Target, an HTH domain-containing protein from Sulfolobaceae: MDMELTPRLQDIIEILKVKGEVNVQDLALQLKVSPKTAKGYVRELERLGYASMDESGNIKLALDNSNQIEKNS

Starting nanobody, numbered sequentially along the chain: EVQLVESGGGLVQAGGSLRLSCAASGFLSSINIMTWYRQAPGKEREWVAAITSGGTTYYADSVKGRFTISRDNSKNTVYLQMNSLKPEDTAVYYCNVLLLPRGGRVYEYWGQGTQVTVSS

Computed backbone of the complex, before any changes:
């Protein structure tokens, strides 16, 4: 059963699409939430496999840069 | 592979209306987001409106109240109804789809764009 993305998670995906990469602190400011809350949203996107966050708090979509199906050997 | 084909662009006078369509062909994951972007000459591409496969919509502030995004999931087609058009809306409008298949990874496809020109 496919899950509907919440409006908040959708907002984050669109921000990442536009900016390519955004720091979680800046994301929190843009969304007008605490950094803890922003991290929670990002962890949910990571759990779904749609985003990643590095050690410095920088977030990007888990985008396949080739636009190809992942069967390239 | 997904192909996106935009249509409905053209020349229109200020205050007028246009309806853009974007038909997606190929395999779409059940969770996907279809988005309209636009790019005016000499400006960065900007996000306009998005609609999820579940029907939730989002709009940039500059178009709220004037533009309406909708989709027909049976046809994998997204529409942008543009009312009260202004010269500032002049741009090439691009359709975009993000595929969010189970198991992760995000795939993105772009259409070739359709020109919208709003004259005063």
């Amino acid at each position: 059963m496919d899950m509907e993305l919440t409006p908040r998670l959708q907002d984050i995906i669109e921000i990442l699409k536009v900016k390519g990469e955004v720091n979680v602190q800046d994301l929190a400011l843009q969304l007008k939430v605490s950094p803890k809350t922003a991290k929670g949203y990002v962890r949910e996107l990571e759990r779904l496999g749609y985003a990643s966050m590095d050690e410095s708090g920088n977030i990007k979509l888990a985008l396949d840069n080739s636009n190809q199906i992942e069967k390239n050997s | 592979e997904v192909q996106l084909v935009e249509s409905g662009g053209g020349l229109v006078q200020a205050g007028g209306s246009l309806r853009l369509s974007c038909a997606a062909s190929g395999f779409l994951s059940s969770i996907n987001i279809m988005t309209w972007y636009r790019q005016a000459p000499g400006k960065e591409r900007e996000w306009v409106a998005a609609i999820t496969s579940g029907g939730t919509t989002y709009y940039a502030d500059s178009v709220k109240g004037r533009f309406t995004i909708s989709r027909d999931n049976s046809k994998n087609t997204v529409y942008l109804q543009m009312n009260s058009l202004k010269p500032e809306d002049t741009a090439v409008y691009y359709c975009n789809v993000l595929l969010l298949p189970r198991g992760g990874r995000v795939y993105e496809y772009w259409g070739q764009g359709t020109q919208v020109t709003v004259s005063s």

The nanobody's CDR1, CDR2 and framework meet the target's N-terminus and the helix bearing Asp11, Ile13, Glu14 and Lys17. CDR3 reaches across target Tyr50 to the strand from Leu61 to Asp64. All structures and outcomes here are computed, and none rests on a binding measurement.

## Variant 1

R102P replaces a CDR3 arginine resting on target Met1. The mutation is predicted to be neutral and is not kept. Proline only grazes target Tyr50, suggesting that the Met1 contact matters little.

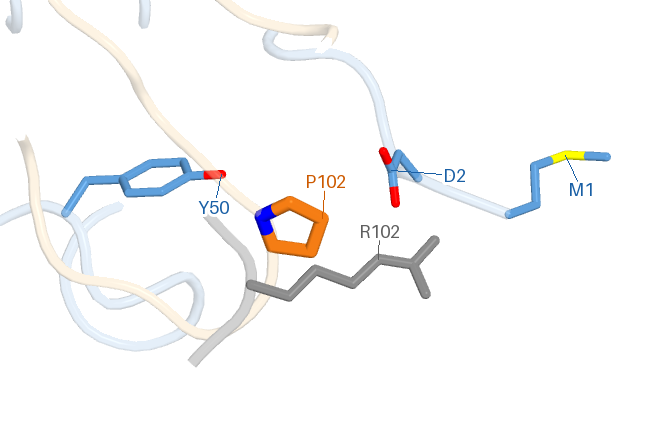
R102P near target Met1, Asp2 and Tyr50, with the old side chain gray, the new one orange and target residues blue. Dashes in these pictures mark polar contacts in a single prediction; the text follows the consensus of the predictions, so the two can differ.

## Variant 2

V106Y, E108M and Y109L alter CDR3. Val106 packs against target Tyr50, Ala62 and Leu63, and its backbone pairs with Ala62 and Asp64. The binder's Glu108 and Tyr109 make only glancing contacts. The variant scores below the baseline, with no reliable pose to explain why.

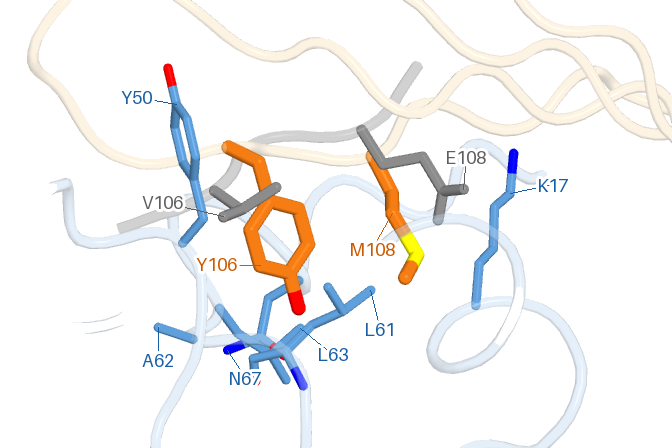
V106Y and E108M near target Lys17, Tyr50, Ala62 and Leu63.

## Variant 3

L98Q changes a CDR3 leucine lying against target Lys17, while G104F and R105V change residues that brush target Gly49 and Tyr50. Together they are predicted to impair binding. The pose is too uncertain to single out a cause.

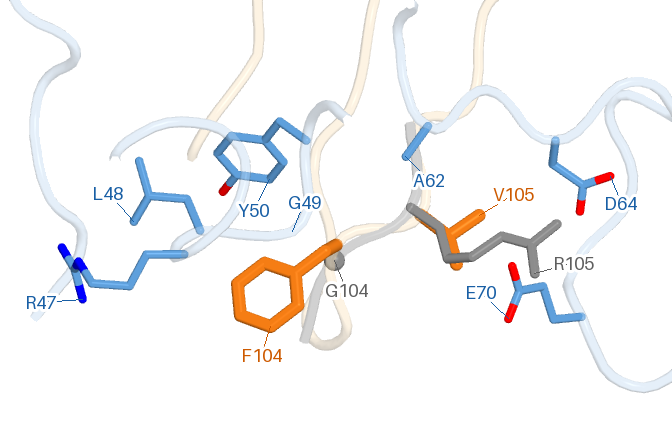
G104F and R105V, overlaid on the baseline pose, near target Leu48, Gly49 and Tyr50.

## Variant 4

A50S adds a hydroxyl to a CDR2 residue that just reaches target Glu14. It is predicted to improve binding and becomes the baseline. Serine hydrogen-bonds to Glu14, probably satisfying the carboxylate with little added bulk. The binder's Leu98 also gains contact with target Leu61.

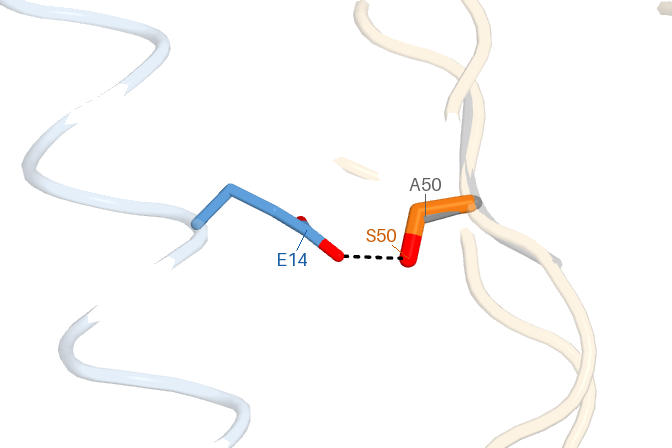
A50S beside target Glu14, with the old binder overlaid on the new pose.

## Variant 5

I33V shortens a CDR1 residue skimming target Ile13 and Glu14. S50V removes the hydroxyl bonded to Glu14, and Y107V removes a ring that packs and hydrogen-bonds with target Asp64. The variant falls far below the baseline in silico and has no dependable pose. Losing polar partners for both acids may contribute.

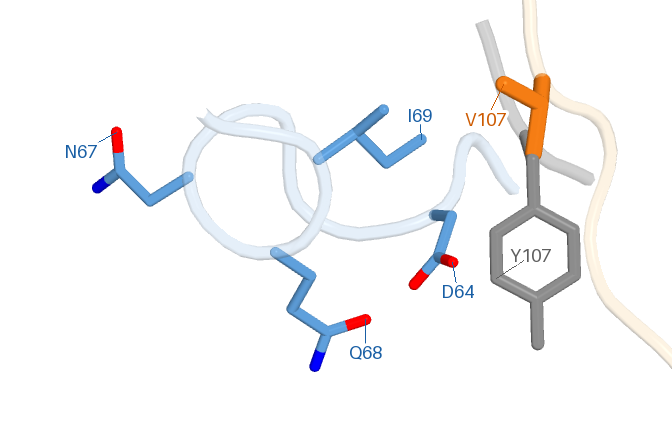
Y107V near target Asp64 and Asn67.

## Variant 6

L100F enlarges a CDR3 leucine that sits against target Ile13 and Tyr50 and bonds to Tyr50 through its backbone. It is predicted to be strongly deleterious. No convincing pose emerges, though a rigid ring may fit this hydrophobic patch poorly.

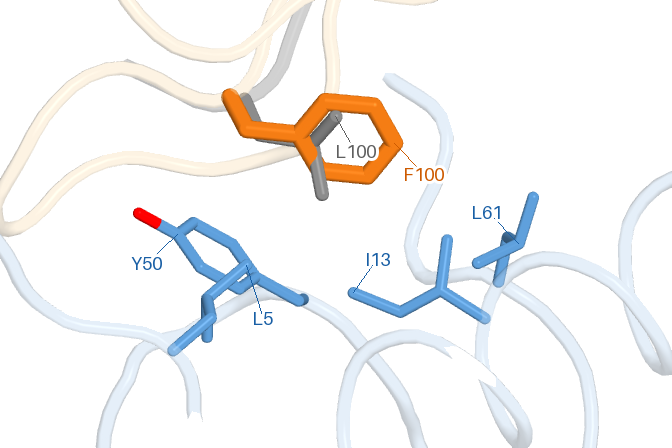
L100F among target Leu5, Ile13, Tyr50 and Leu61.

## Variant 7

S50I, L98D and R105Y replace residues contacting, respectively, target Glu14, Lys17 with Leu61, and Asp64. The variant scores level with the baseline, which stays. The new Asp98 forms a salt bridge with target Lys17, Ile50 packs against Lys17 and Val18, and Tyr105 makes little contact. These gains may offset the hydrogen bonds lost to target Glu14 and Asp11.

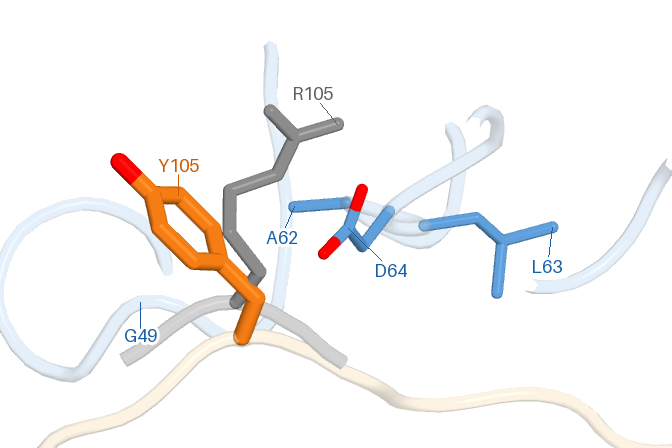
R105Y near target Gly49, Ala62 and Asp64.

## Variant 8

Y58W changes a CDR2 tyrosine that hydrogen-bonds to target Asp11 and packs against Asp11 and Glu14. It underperforms the baseline in silico. Tryptophan lies on target Glu14 and Ile15 but loses Asp11, so the tyrosine hydroxyl seems more useful than a larger ring.

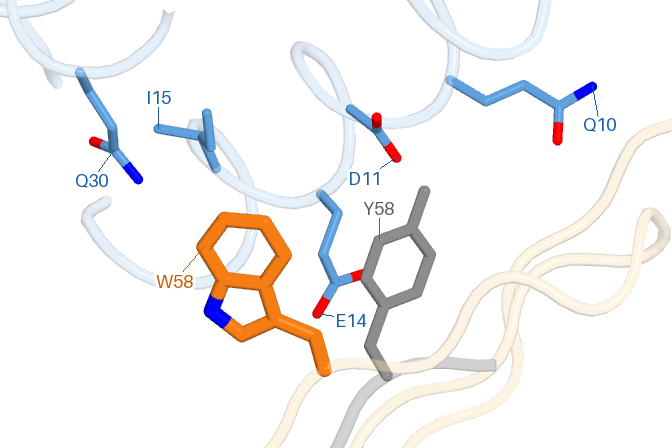
Y58W near target Asp11, Glu14 and Ile15.

## Variant 9

T52S trims a CDR2 residue bonded to target Gln10, and G103R adds a side chain near target Leu48. V106G removes the valine packed against target Tyr50, Ala62 and Leu63. The combination is predicted to be beneficial and is carried forward.

Ser52 only brushes Gln10, and Arg103 packs against Leu48 despite the like charge of target Arg47 nearby. Gly106 keeps the backbone pairing with the strand, while the binder's Arg105 settles onto Ala62 and Leu63. CDR3 may seat better this way, but no single mutation can be credited.

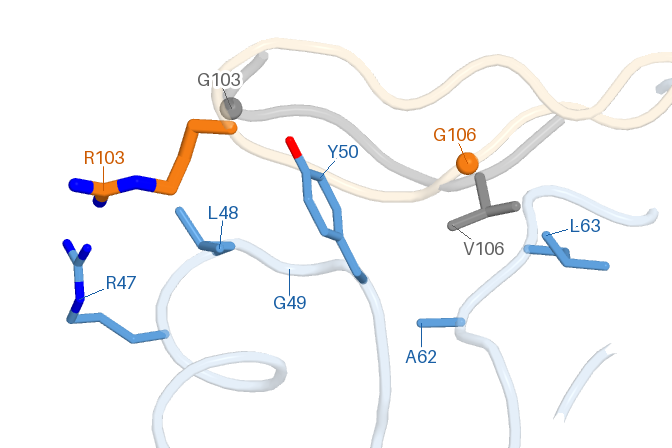
V106G and G103R near target Arg47, Leu48, Tyr50, Ala62 and Leu63.

## Variant 10

G104Y replaces a CDR3 glycine whose backbone hydrogen-bonds to that of target Leu48. It is predicted to impair binding severely. The bond disappears, and tyrosine merely skims target Leu48, Gly49 and Tyr50. The loop probably needs glycine's flexibility or small size to approach so closely.

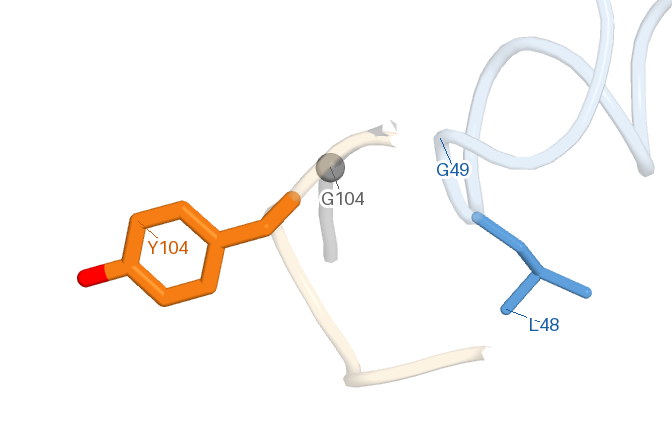
G104Y beside target Leu48 and Gly49.

## Variant 11

T35R lengthens a CDR1 residue lying against target Lys17. L100P and P101L swap two CDR3 residues that meet target Tyr50, by packing and by a backbone bond respectively. The variant scores far below the baseline.

The pose shifts: Arg35 bonds to the target's Lys17 backbone, Leu101 meets Lys17 and Leu61, and Pro100 has no stable contact. Hydrogen bonds to target Glu14 vanish too, so the new contacts apparently fail to replace the old.

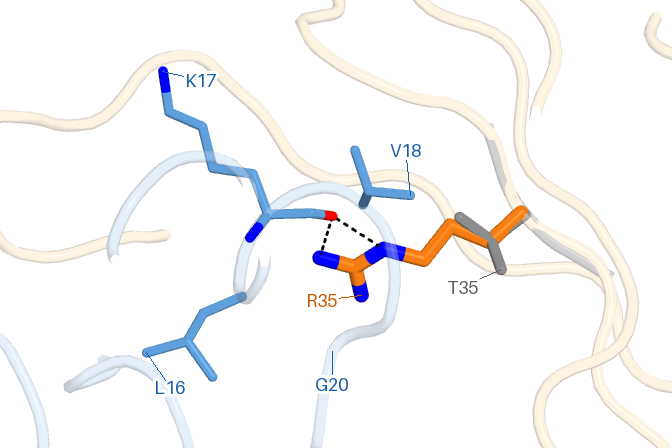
T35R near target Leu16, Lys17 and Val18, with the old binder overlaid on the new pose.

## Variant 12

S50N, L100F and R102Q change residues that contact target Glu14, Tyr50 and Met3, respectively. The set is predicted to be deleterious. Phe100 packs against target Ile13 and Tyr50, and Gln102 keeps Met3 while adding a backbone bond to Tyr50. The binder's Asn50 and Trp47 make no hydrogen bond to Glu14, although Ser52 gains one. Disturbed contacts along this helix may be the cost.

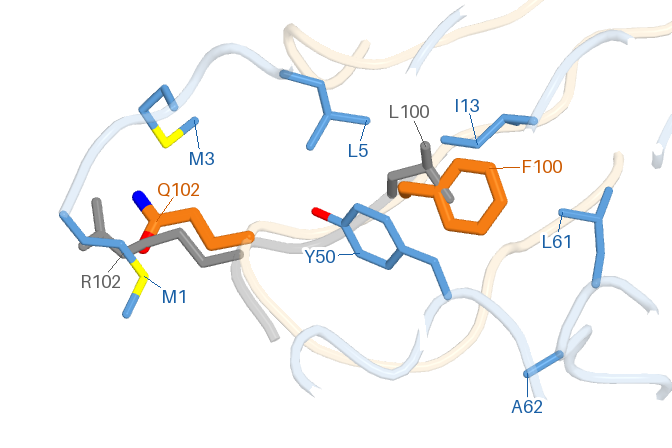
R102Q and L100F near target Met3, Ile13 and Tyr50.

## Variant 13

I31Y changes a CDR1 residue lying on target Met3, Glu4 and Leu5. R105Y and G106L change residues hydrogen-bonded to the target strand at Ala62 to Asp64. The variant underperforms by a wide margin in silico.

Tyr31 reaches target Gln10, and Leu106 adds packing while keeping its backbone pairing. However, hydrogen bonds from binder positions 104, 105 and 107 are lost, suggesting that the added bulk unsettles CDR3.

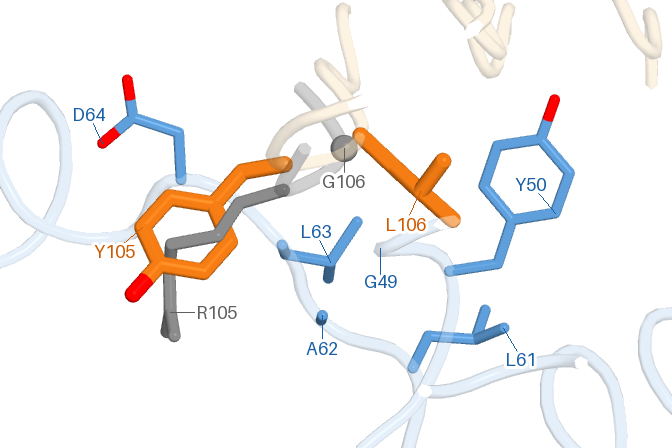
G106L and R105Y near target Tyr50 and Leu61 to Asp64.

## Variant 14

S50N alone replaces the serine bonded to target Glu14. The predicted effect is strongly deleterious. Asparagine still bonds to Glu14, but the binder's Trp47 loses its own bond to that residue, and Tyr107 loses its bond to target Asp64. The amide may disturb its neighbours, though the contacts do not fully explain so large a drop.

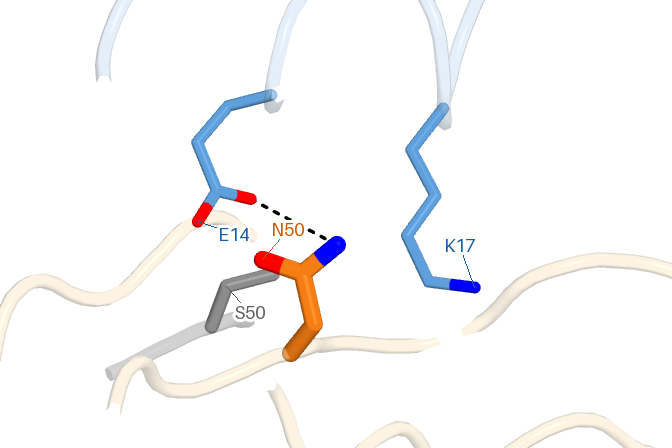
S50N beside target Glu14 and Lys17.

## Variant 15

Y107R replaces the CDR3 tyrosine that packs and hydrogen-bonds with target Asp64. It outperforms the baseline in silico and is kept. Arginine makes only faint contact with Asp64, so direct contacts do not explain the gain. Longer-range attraction to the acid is one possibility.

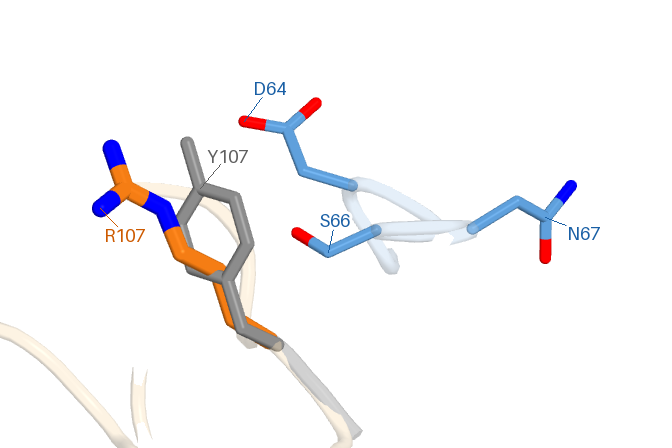
Y107R near target Asp64, Ser66 and Asn67.

## Variant 16

L100F, now on the updated baseline, replaces the leucine against target Ile13 and Tyr50. It is predicted to impair binding and is dropped. Phenylalanine touches the same two residues, which suggests that leucine's shape suits the patch better.

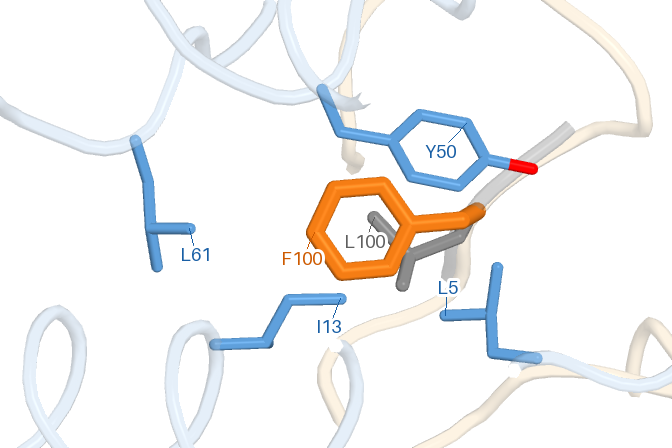
L100F against target Ile13 and Tyr50, with Leu5 and Leu61 nearby.

## What the target favors

The best design is variant 15, carrying A50S, T52S, G103R, V106G and Y107R: EVQLVESGGGLVQAGGSLRLSCAASGFLSSINIMTWYRQAPGKEREWVASISSGGTTYYADSVKGRFTISRDNSKNTVYLQMNSLKPEDTAVYYCNVLLLPRRGRGREYWGQGTQVTVSS

It scores far above the starting nanobody, and its modelled interface is moderately confident.

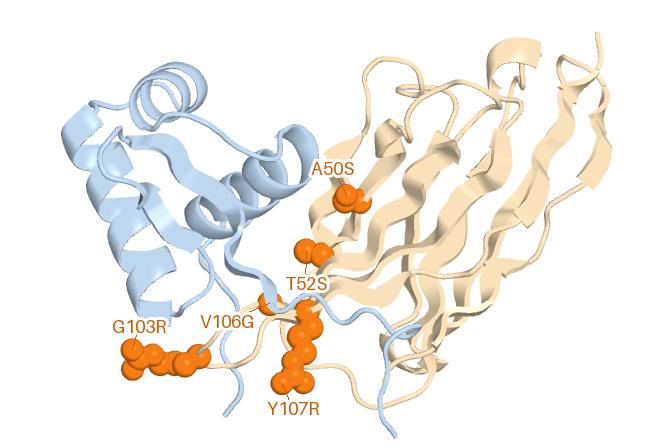
The final complex, with the target pale blue, the binder pale orange and mutated side chains as orange spheres.

On the target helix, the predictions favor well-placed hydroxyls: binder Ser50 for Glu14 and Tyr58 for Asp11. Target Lys17 is held by hydrogen bonds from Tyr37 and Asn96, a salt bridge from Glu108, and packing from Thr35 and Leu98. Hydrophobic contacts come from binder Ile31 on the target's N-terminus, Trp47 on Val18, and Leu100 on Ile13 and Tyr50.

In CDR3, the predictions favor close backbone pairing, with Gly104 against target Leu48 and Gly106 against Ala62 and Asp64. Arg105 lies along that strand, and arginine is preferred to tyrosine at binder position 107.

Single mutations argue against asparagine at binder position 50, tryptophan at 58, phenylalanine at 100 and tyrosine at 104. Bulky residues at 106 also look unfavorable, though they appear only alongside other mutations.